The starting design is a 63-residue minibinder of three helices, set against a DUF1330 domain-containing protein from a Chloroflexota bacterium.

Target sequence: MSSFLVIDTEVIDDDAFAEFAEKIYEAVTAHGGTFLVRGSDLDVIEGDWTPQRLVIMSFDSDDGAGAFVRSARYTGLDELRLRAVRSSVVVAAGYQG

Starting binder: MSERERYRILRKLIRAILEENGFPDISQEEFETAVDIVQHRMRRNGMSFAEAMEKLLERLRAQ

Predicted complex (target, then binder):
Amino acid sequence: MSSFLVIDTEVIDDDAFAEFAEKIYEAVTAHGGTFLVRGSDLDVIEGDWTPQRLVIMSFDSDDGAGAFVRSARYTGLDELRLRAVRSSVVVAAGYQG
Amino acid sequence: MSERERYRILRKLIRAILEENGFPDISQEEFETAVDIVQHRMRRNGMSFAEAMEKLLERLRAQ
């Protein structure tokens, strides 16, 4: 059963972002997450939402994404993350169809 | 030209310049981070592509 992190993100400090990107990649990988979408290869089809950079990550369990955002691996990066990017972060359950 | 097409062209240019300048083997994650940084420098800081790319290369050479 999968869960997901969906992140609309905007780089605001390139030096902080270079450090954050390395550390968050290591944290996601260590927690068992997989990047499914990462970047700006986006086509806005309709609506007012115009993401500049989108990240979608999967985790193999119902609470995997939720557990990750509560983990020390993620929260330990809070100060750096807030310097590096402006973002909206959503945890979502996988669809069971 | 759409924004998505410009982004894809930007990625190809960055890859080619990295390869020509001694960095053909950077990891996929490091490449994606490089693309994000160059794009930010151009969008938010008003830097030309040439300036953004040279600054990236300087960073990589210093590692």
């Amino acid at each position: 059963m999968s869960s997901f992190l969906v992140i609309d993100t905007e780089v605001i400090d390139d030096d902080a972002f270079a450090e954050f990107a390395e550390k968050i990649y290591e944290a996601v990988t260590a927690h068992g997450g997989t990047f499914l979408v990462r970047g700006s290869d986006l086509d806005v089809i309709e609506g007012d939402w115009t993401p500049q950079r989108l990240v979608i990550m999967s985790f193999d369990s119902d609470d995997g994404a939720g557990a990750f955002v509560r983990s020390a691996r993620y929260t330990g990066l809070d100060e750096l993350r807030l310097r590096a990017v402006r973002s909206s972060v959503v945890v979502a359950a996988g669809y069971q169809g | 030209m759409s924004e998505r097409e410009r982004y894809r062209i930007l990625r190809k240019l960055i890859r080619a310049i990295l390869e020509e300048n001694g960095f053909p083997d950077i990891s996929q994650e490091e490449f994606e981070t490089a693309v994000d940084i160059v794009q930010h420098r151009m969008r938010r800081n008003g830097m030309s592509f040439a300036e953004a790319m040279e600054k990236l290369l300087e960073r990589l050479r210093a590692q």

The structures and every shift in binding come from computation, and none has been measured.

Helix 2 makes most of the interface. Its T33, D36 and I37 lie over the target's F17, A18 and A21, while E29 and D36 pair with target arginines, and R41 and R44 with target carboxylates. From helix 1, R4, Y7 and R8 hold the target loop running from S40 to D43. Each candidate is built on the best design so far, the template, and compared with it.

With D36->A/H40->A, the predicted grip on the target neither tightens nor loosens. The binder gives up salt bridges from D36 to the target's R38 and R53, and a hydrogen bond from H40 to the backbone of target V11. Both alanines still touch the target, and binder I37 and R44 pick up packing, which may offset the loss. The template is unchanged.

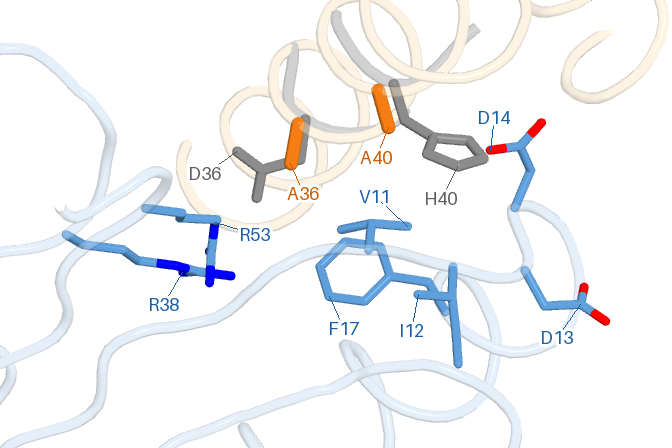
D36->A/H40->A, with old side chains in gray, new ones in orange, and target residues including V11, F17, R38 and R53 in blue. Only one of the repeated predictions is pictured each time, with dashes for its possible hydrogen bonds; some don't hold up in repeat predictions, and the text doesn't count them.

After Q39->Y/H40->K, the computed affinity is far lower. In the template, Q39 hydrogen-bonds to target S40 and H40 rests against target V11 and I12. The variant cannot be placed reliably, so its contacts are unknown. A bulky ring or a flexible cation may fit these sites poorly, but the two effects cannot be separated.

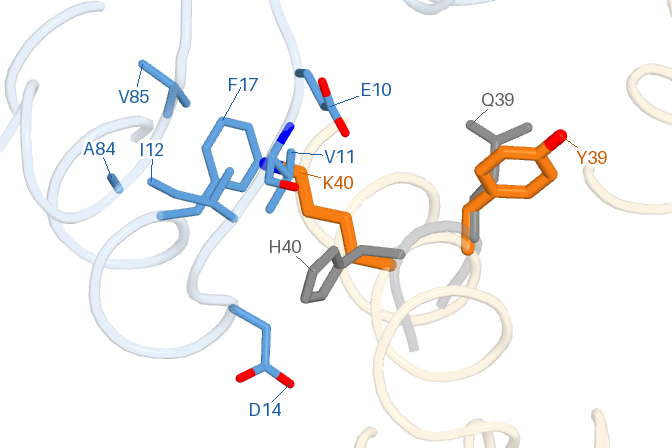
Q39->Y/H40->K laid onto the template's pose, near target V11, I12, D14 and F17.

Given R8->Y/R41->E, predicted binding drops, and no dependable pose emerges. Both arginines form salt bridges in the template, R8 with target D41 and R41 with target D14. Tyrosine removes one positive charge and glutamate reverses the other, so poorer charge matching is a likely cause.

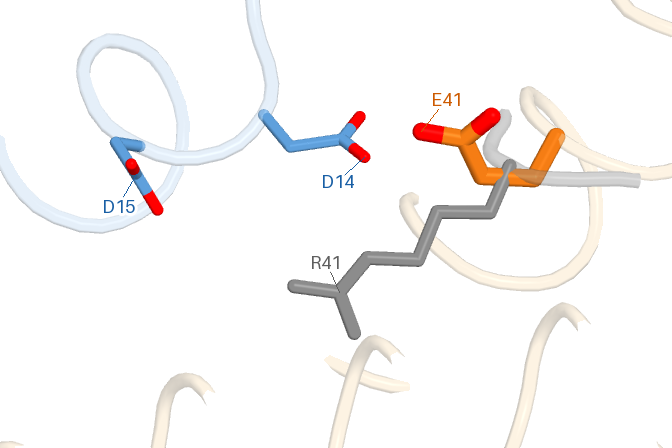
R41->E beside target D14 and D15.

Once R4->E/R44->Q is introduced, the design is expected to be a much weaker binder. R4 had lain along target D41, L42 and D43, pairing with D41, and R44 had paired with target E10. The variant's placement is uncertain, but a glutamate facing that acidic loop would plausibly be repelled.

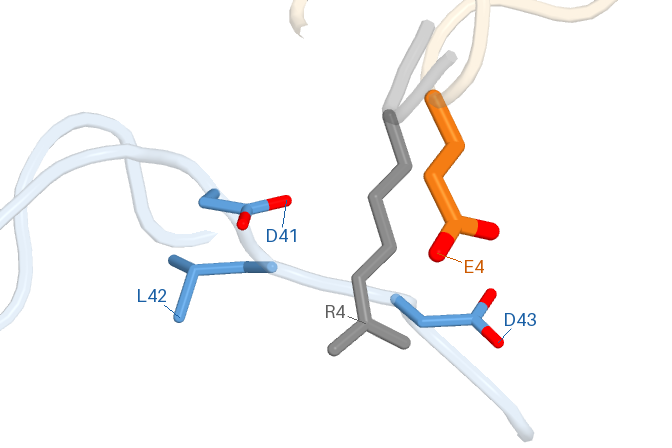
R4->E at the target's D41, L42 and D43.

The modelled grip of the E29->N/Q39->R variant tightens. N29 stays against target Y25 and replaces the salt bridge to target R38 with a hydrogen bond. R39 keeps the bond to target S40 and also reaches the backbone of target Q52. That extra reach may help, even as binder D36 loses its own bridge to R38, though neither edit is tested alone. This candidate becomes the template.

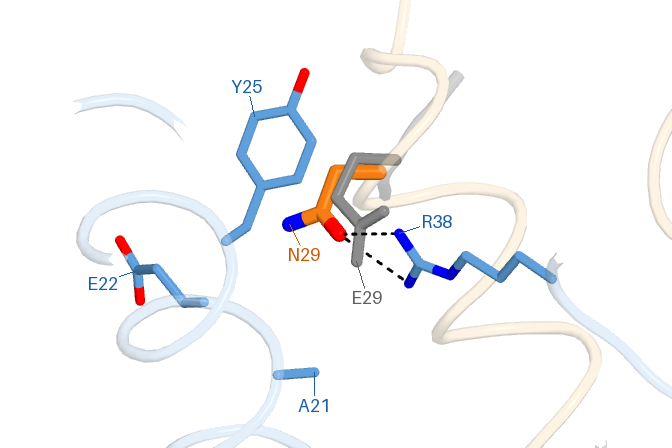
E29->N among target A21, E22, Y25 and R38.

After R4->W/I37->K, the predicted affinity is far lower, with no trustworthy pose. Tryptophan cannot replace the salt bridge from R4 to target D41. Lysine brings a charge to where I37 had covered the target's nonpolar F17 and A18, beside D14. Either edit could account for the loss.

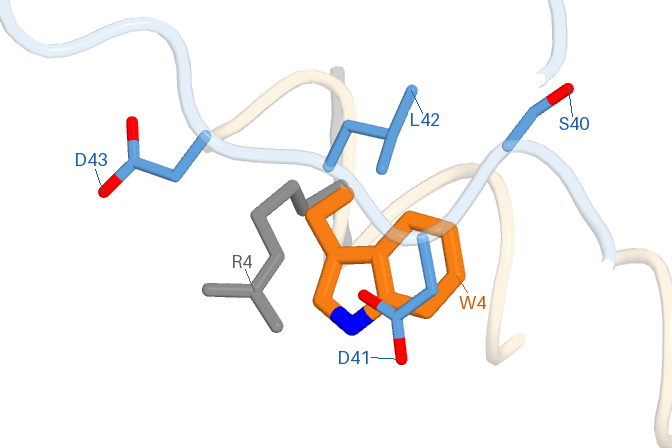
R4->W overlaid on the template's pose, with target S40, D41, L42 and D43.

With R8->Y/I37->W, computed binding drops steeply, and again the variant has no convincing placement. The charge that paired with target D41 is gone from position 8. Tryptophan keeps position 37 hydrophobic but may be too large for the space over target F17 and A18. Both candidates carrying R8->Y have fared worse, though each has a second edit.

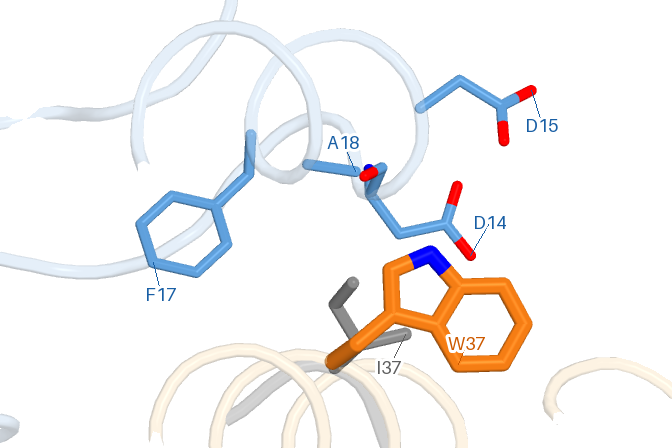
I37->W superposed on the template's pose, with target D14, D15, F17 and A18.

Once T33->I/R44->N is introduced, the design is predicted to bind more tightly. T33 had touched target F17 and A21 and hydrogen-bonded to R38, whereas I33 lies along target A18, A21 and E22. An alanine-rich helix face plausibly suits the greasier side chain. N44 only grazes target E10, losing the salt bridge there, and binder R59 lets go of target D15. The credit cannot be divided, and both edits pass into the template.

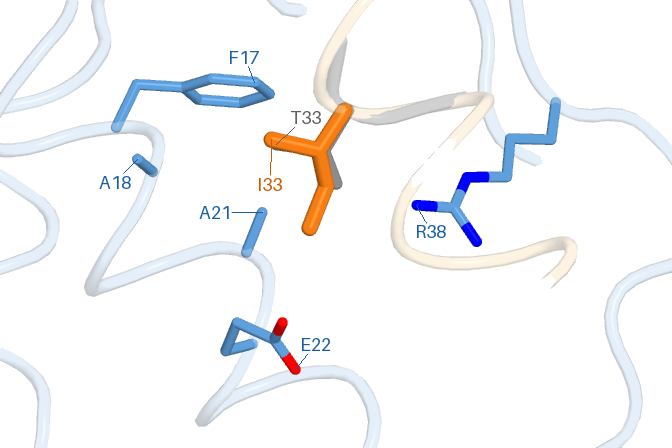
T33->I with target F17, A18, A21, E22 and R38.

The computed grip of the E3->R/N45->F variant loosens. E3 had no lasting contact, and R3 hydrogen-bonds to the backbone of target L42 and P51. N45 had brushed target D14, while F45 finds no stable partner, and binder R41 stops leaning on D14. An unpartnered aromatic ring may cost more than the new bonds return.

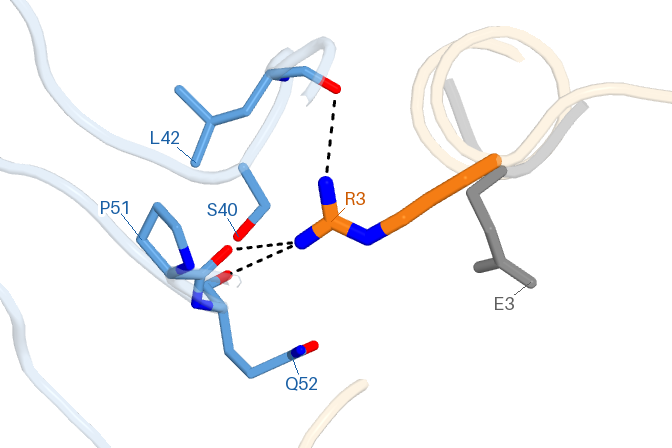
E3->R near target S40, L42, P51 and Q52.

After E20->K/E30->Q, the modelled affinity is about the same. Position 20 stays off the target with either charge. E30 had sat near the like charge of target E22, and Q30 touches that residue and hydrogen-bonds to it. The contact looks more comfortable but brings no clear gain, so neither edit is kept.

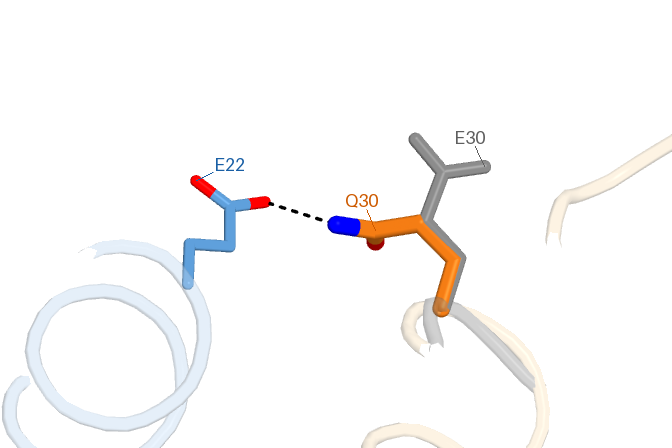
E30->Q facing target E22.

Given E3->R/D36->A, predicted binding drops. Here R3 merely skims target V44. A36 still meets target F17 but loses both the packing and the salt bridge that D36 made with target R53. That loss may matter, although D36->A was tolerated alongside H40->A in the starting design, so any cost seems to depend on its surroundings.

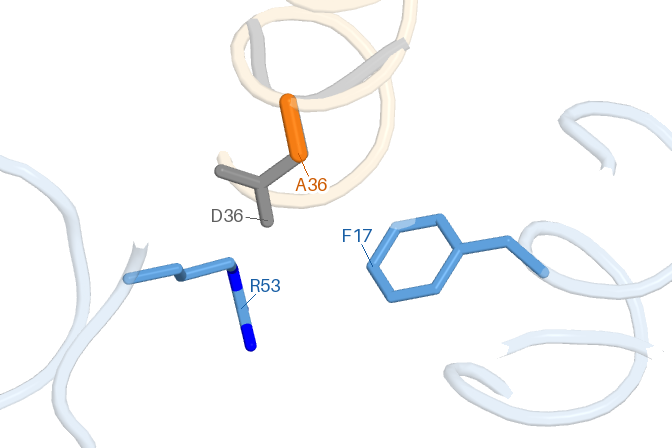
D36->A with target F17 and R53.

With I26->V/I37->V in place, the design is computed to be neither a tighter nor a weaker binder. Position 26 sits in a binder loop and makes no regular contact either way. V37 keeps target F17 but no longer reaches A18, while binder K55 gains a salt bridge to target D14. A small branched side chain appears adequate at 37, but the template stands.

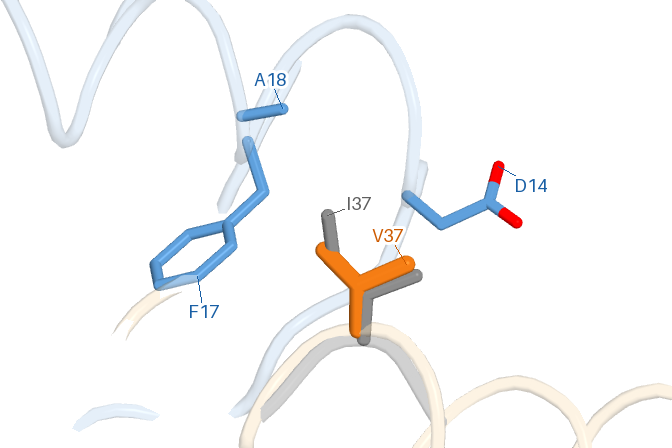
I37->V over target D14, F17 and A18.

The predicted grip of the I33->K variant loosens sharply. K33 still touches target A18 and A21, hydrogen-bonds to the A18 backbone and forms a salt bridge with target E22. Other polar contacts appear too, but binder R39 loses its packing against target S40 and its bond to the Q52 backbone. This single edit suggests that stripping water from a charge over a nonpolar patch costs more than the new pairings repay.

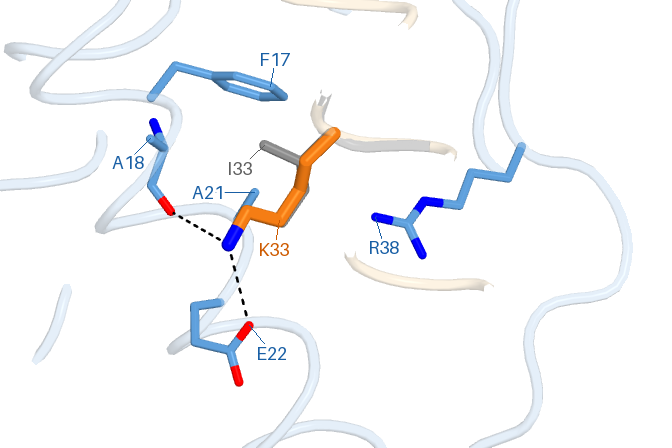
I33->K among target F17, A18, A21, E22 and R38.

After E3->R alone, the computed affinity is essentially the same. Where glutamate had no steady partner, arginine hydrogen-bonds to target Q52 and to the backbone of L42 and P51, perhaps only replacing bonds to water. The edit is not kept. Its neutrality points to N45->F and D36->A, alone or in combination with it, as the trouble in the earlier pairs.

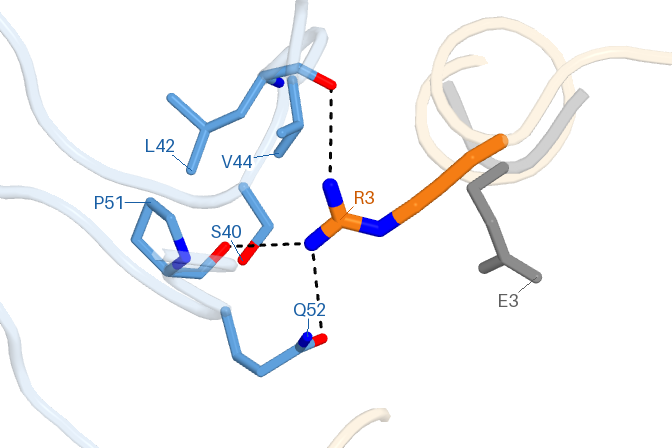
E3->R with target S40, L42, V44, P51 and Q52.

Given L56->E, predicted binding rises. Neither leucine nor glutamate at this helix 3 position keeps contact with the target. Its neighbor K55 gains a salt bridge to target D14, while binder I33 and R41 lose packing against target A18 and D14, respectively. Helix 3 may settle differently, but the contacts do not really explain the gain, since the same K55 bridge appeared with I26->V/I37->V to no benefit. L56->E joins the template.

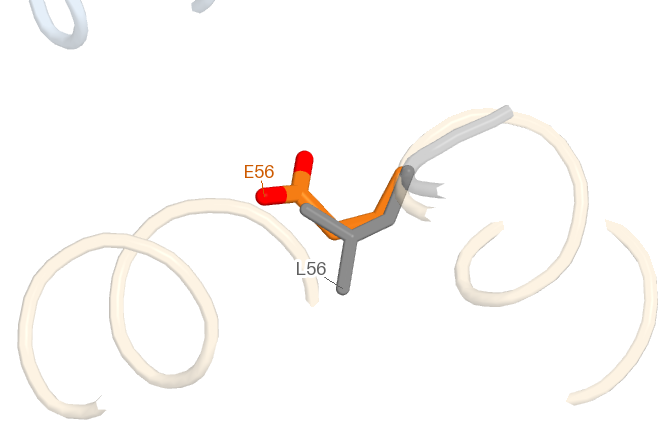
L56->E, with no target residue close enough to be drawn.

Once E3->R is introduced into this new template, the design is expected to bind neither more tightly nor more weakly. The previously unengaged position now hydrogen-bonds to the backbone of target L42. Again a contact here seems to add little, and E3 stays.

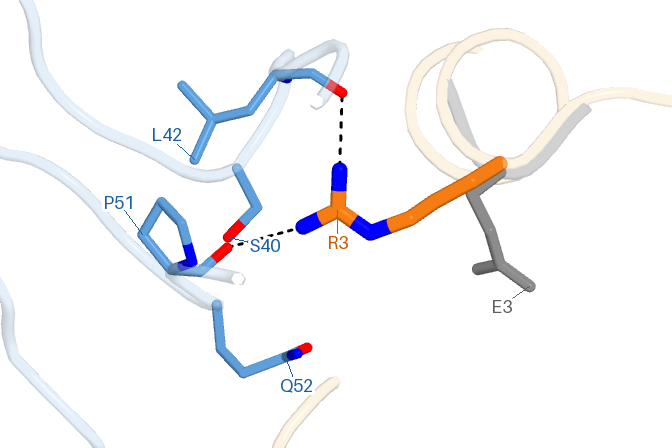
E3->R beside target S40, L42, P51 and Q52.

The best design overall carries E29->N/T33->I/Q39->R/R44->N/L56->E. It is predicted to bind far better than the starting design, and its interface is modelled with confidence.

Final binder: MSERERYRILRKLIRAILEENGFPDISQNEFEIAVDIVRHRMRNNGMSFAEAMEKELERLRAQ

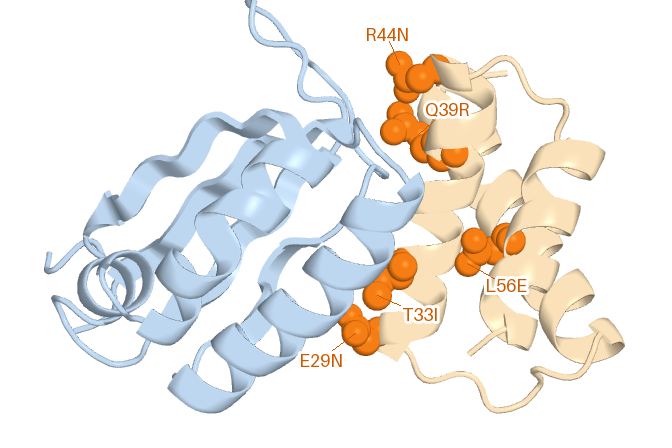
The whole final complex, with the target in pale blue, the binder in pale orange, and side chains that differ from the start as orange spheres.

The predictions favor a binder that lays compact nonpolar side chains on the target helix bearing F17, A18 and A21, and surrounds them with matched polar groups. At binder position 33 they favor isoleucine and strongly disfavor lysine, even with a salt bridge on offer. At 37, isoleucine or valine serves, whereas lysine and tryptophan appear only in pairs of edits that fare far worse.

The target's acidic loop is best met by binder R4 and R8, both paired with target D41, with binder Y7 on the backbone of target S40. Every candidate that replaces either arginine is predicted to bind more weakly, although always with a second edit present. Binder R41 and K55 likewise answer target D14.

Along the rest of helix 2, the favored arrangement has a neutral amide at 29 against target Y25 and R38, an aspartate at 36 against target R53, and an arginine at 39 reaching target S40 and Q52. Binder H40 bonds to the backbone of target V11 but appears dispensable, as does the arginine at 44. Glutamate at 56 is favored for reasons that remain unclear. The predictions argue against acidic residues facing the target's aspartates and against charge or great bulk over its nonpolar patch, and they give no reward for extra hydrogen bonds from binder positions 3 and 30.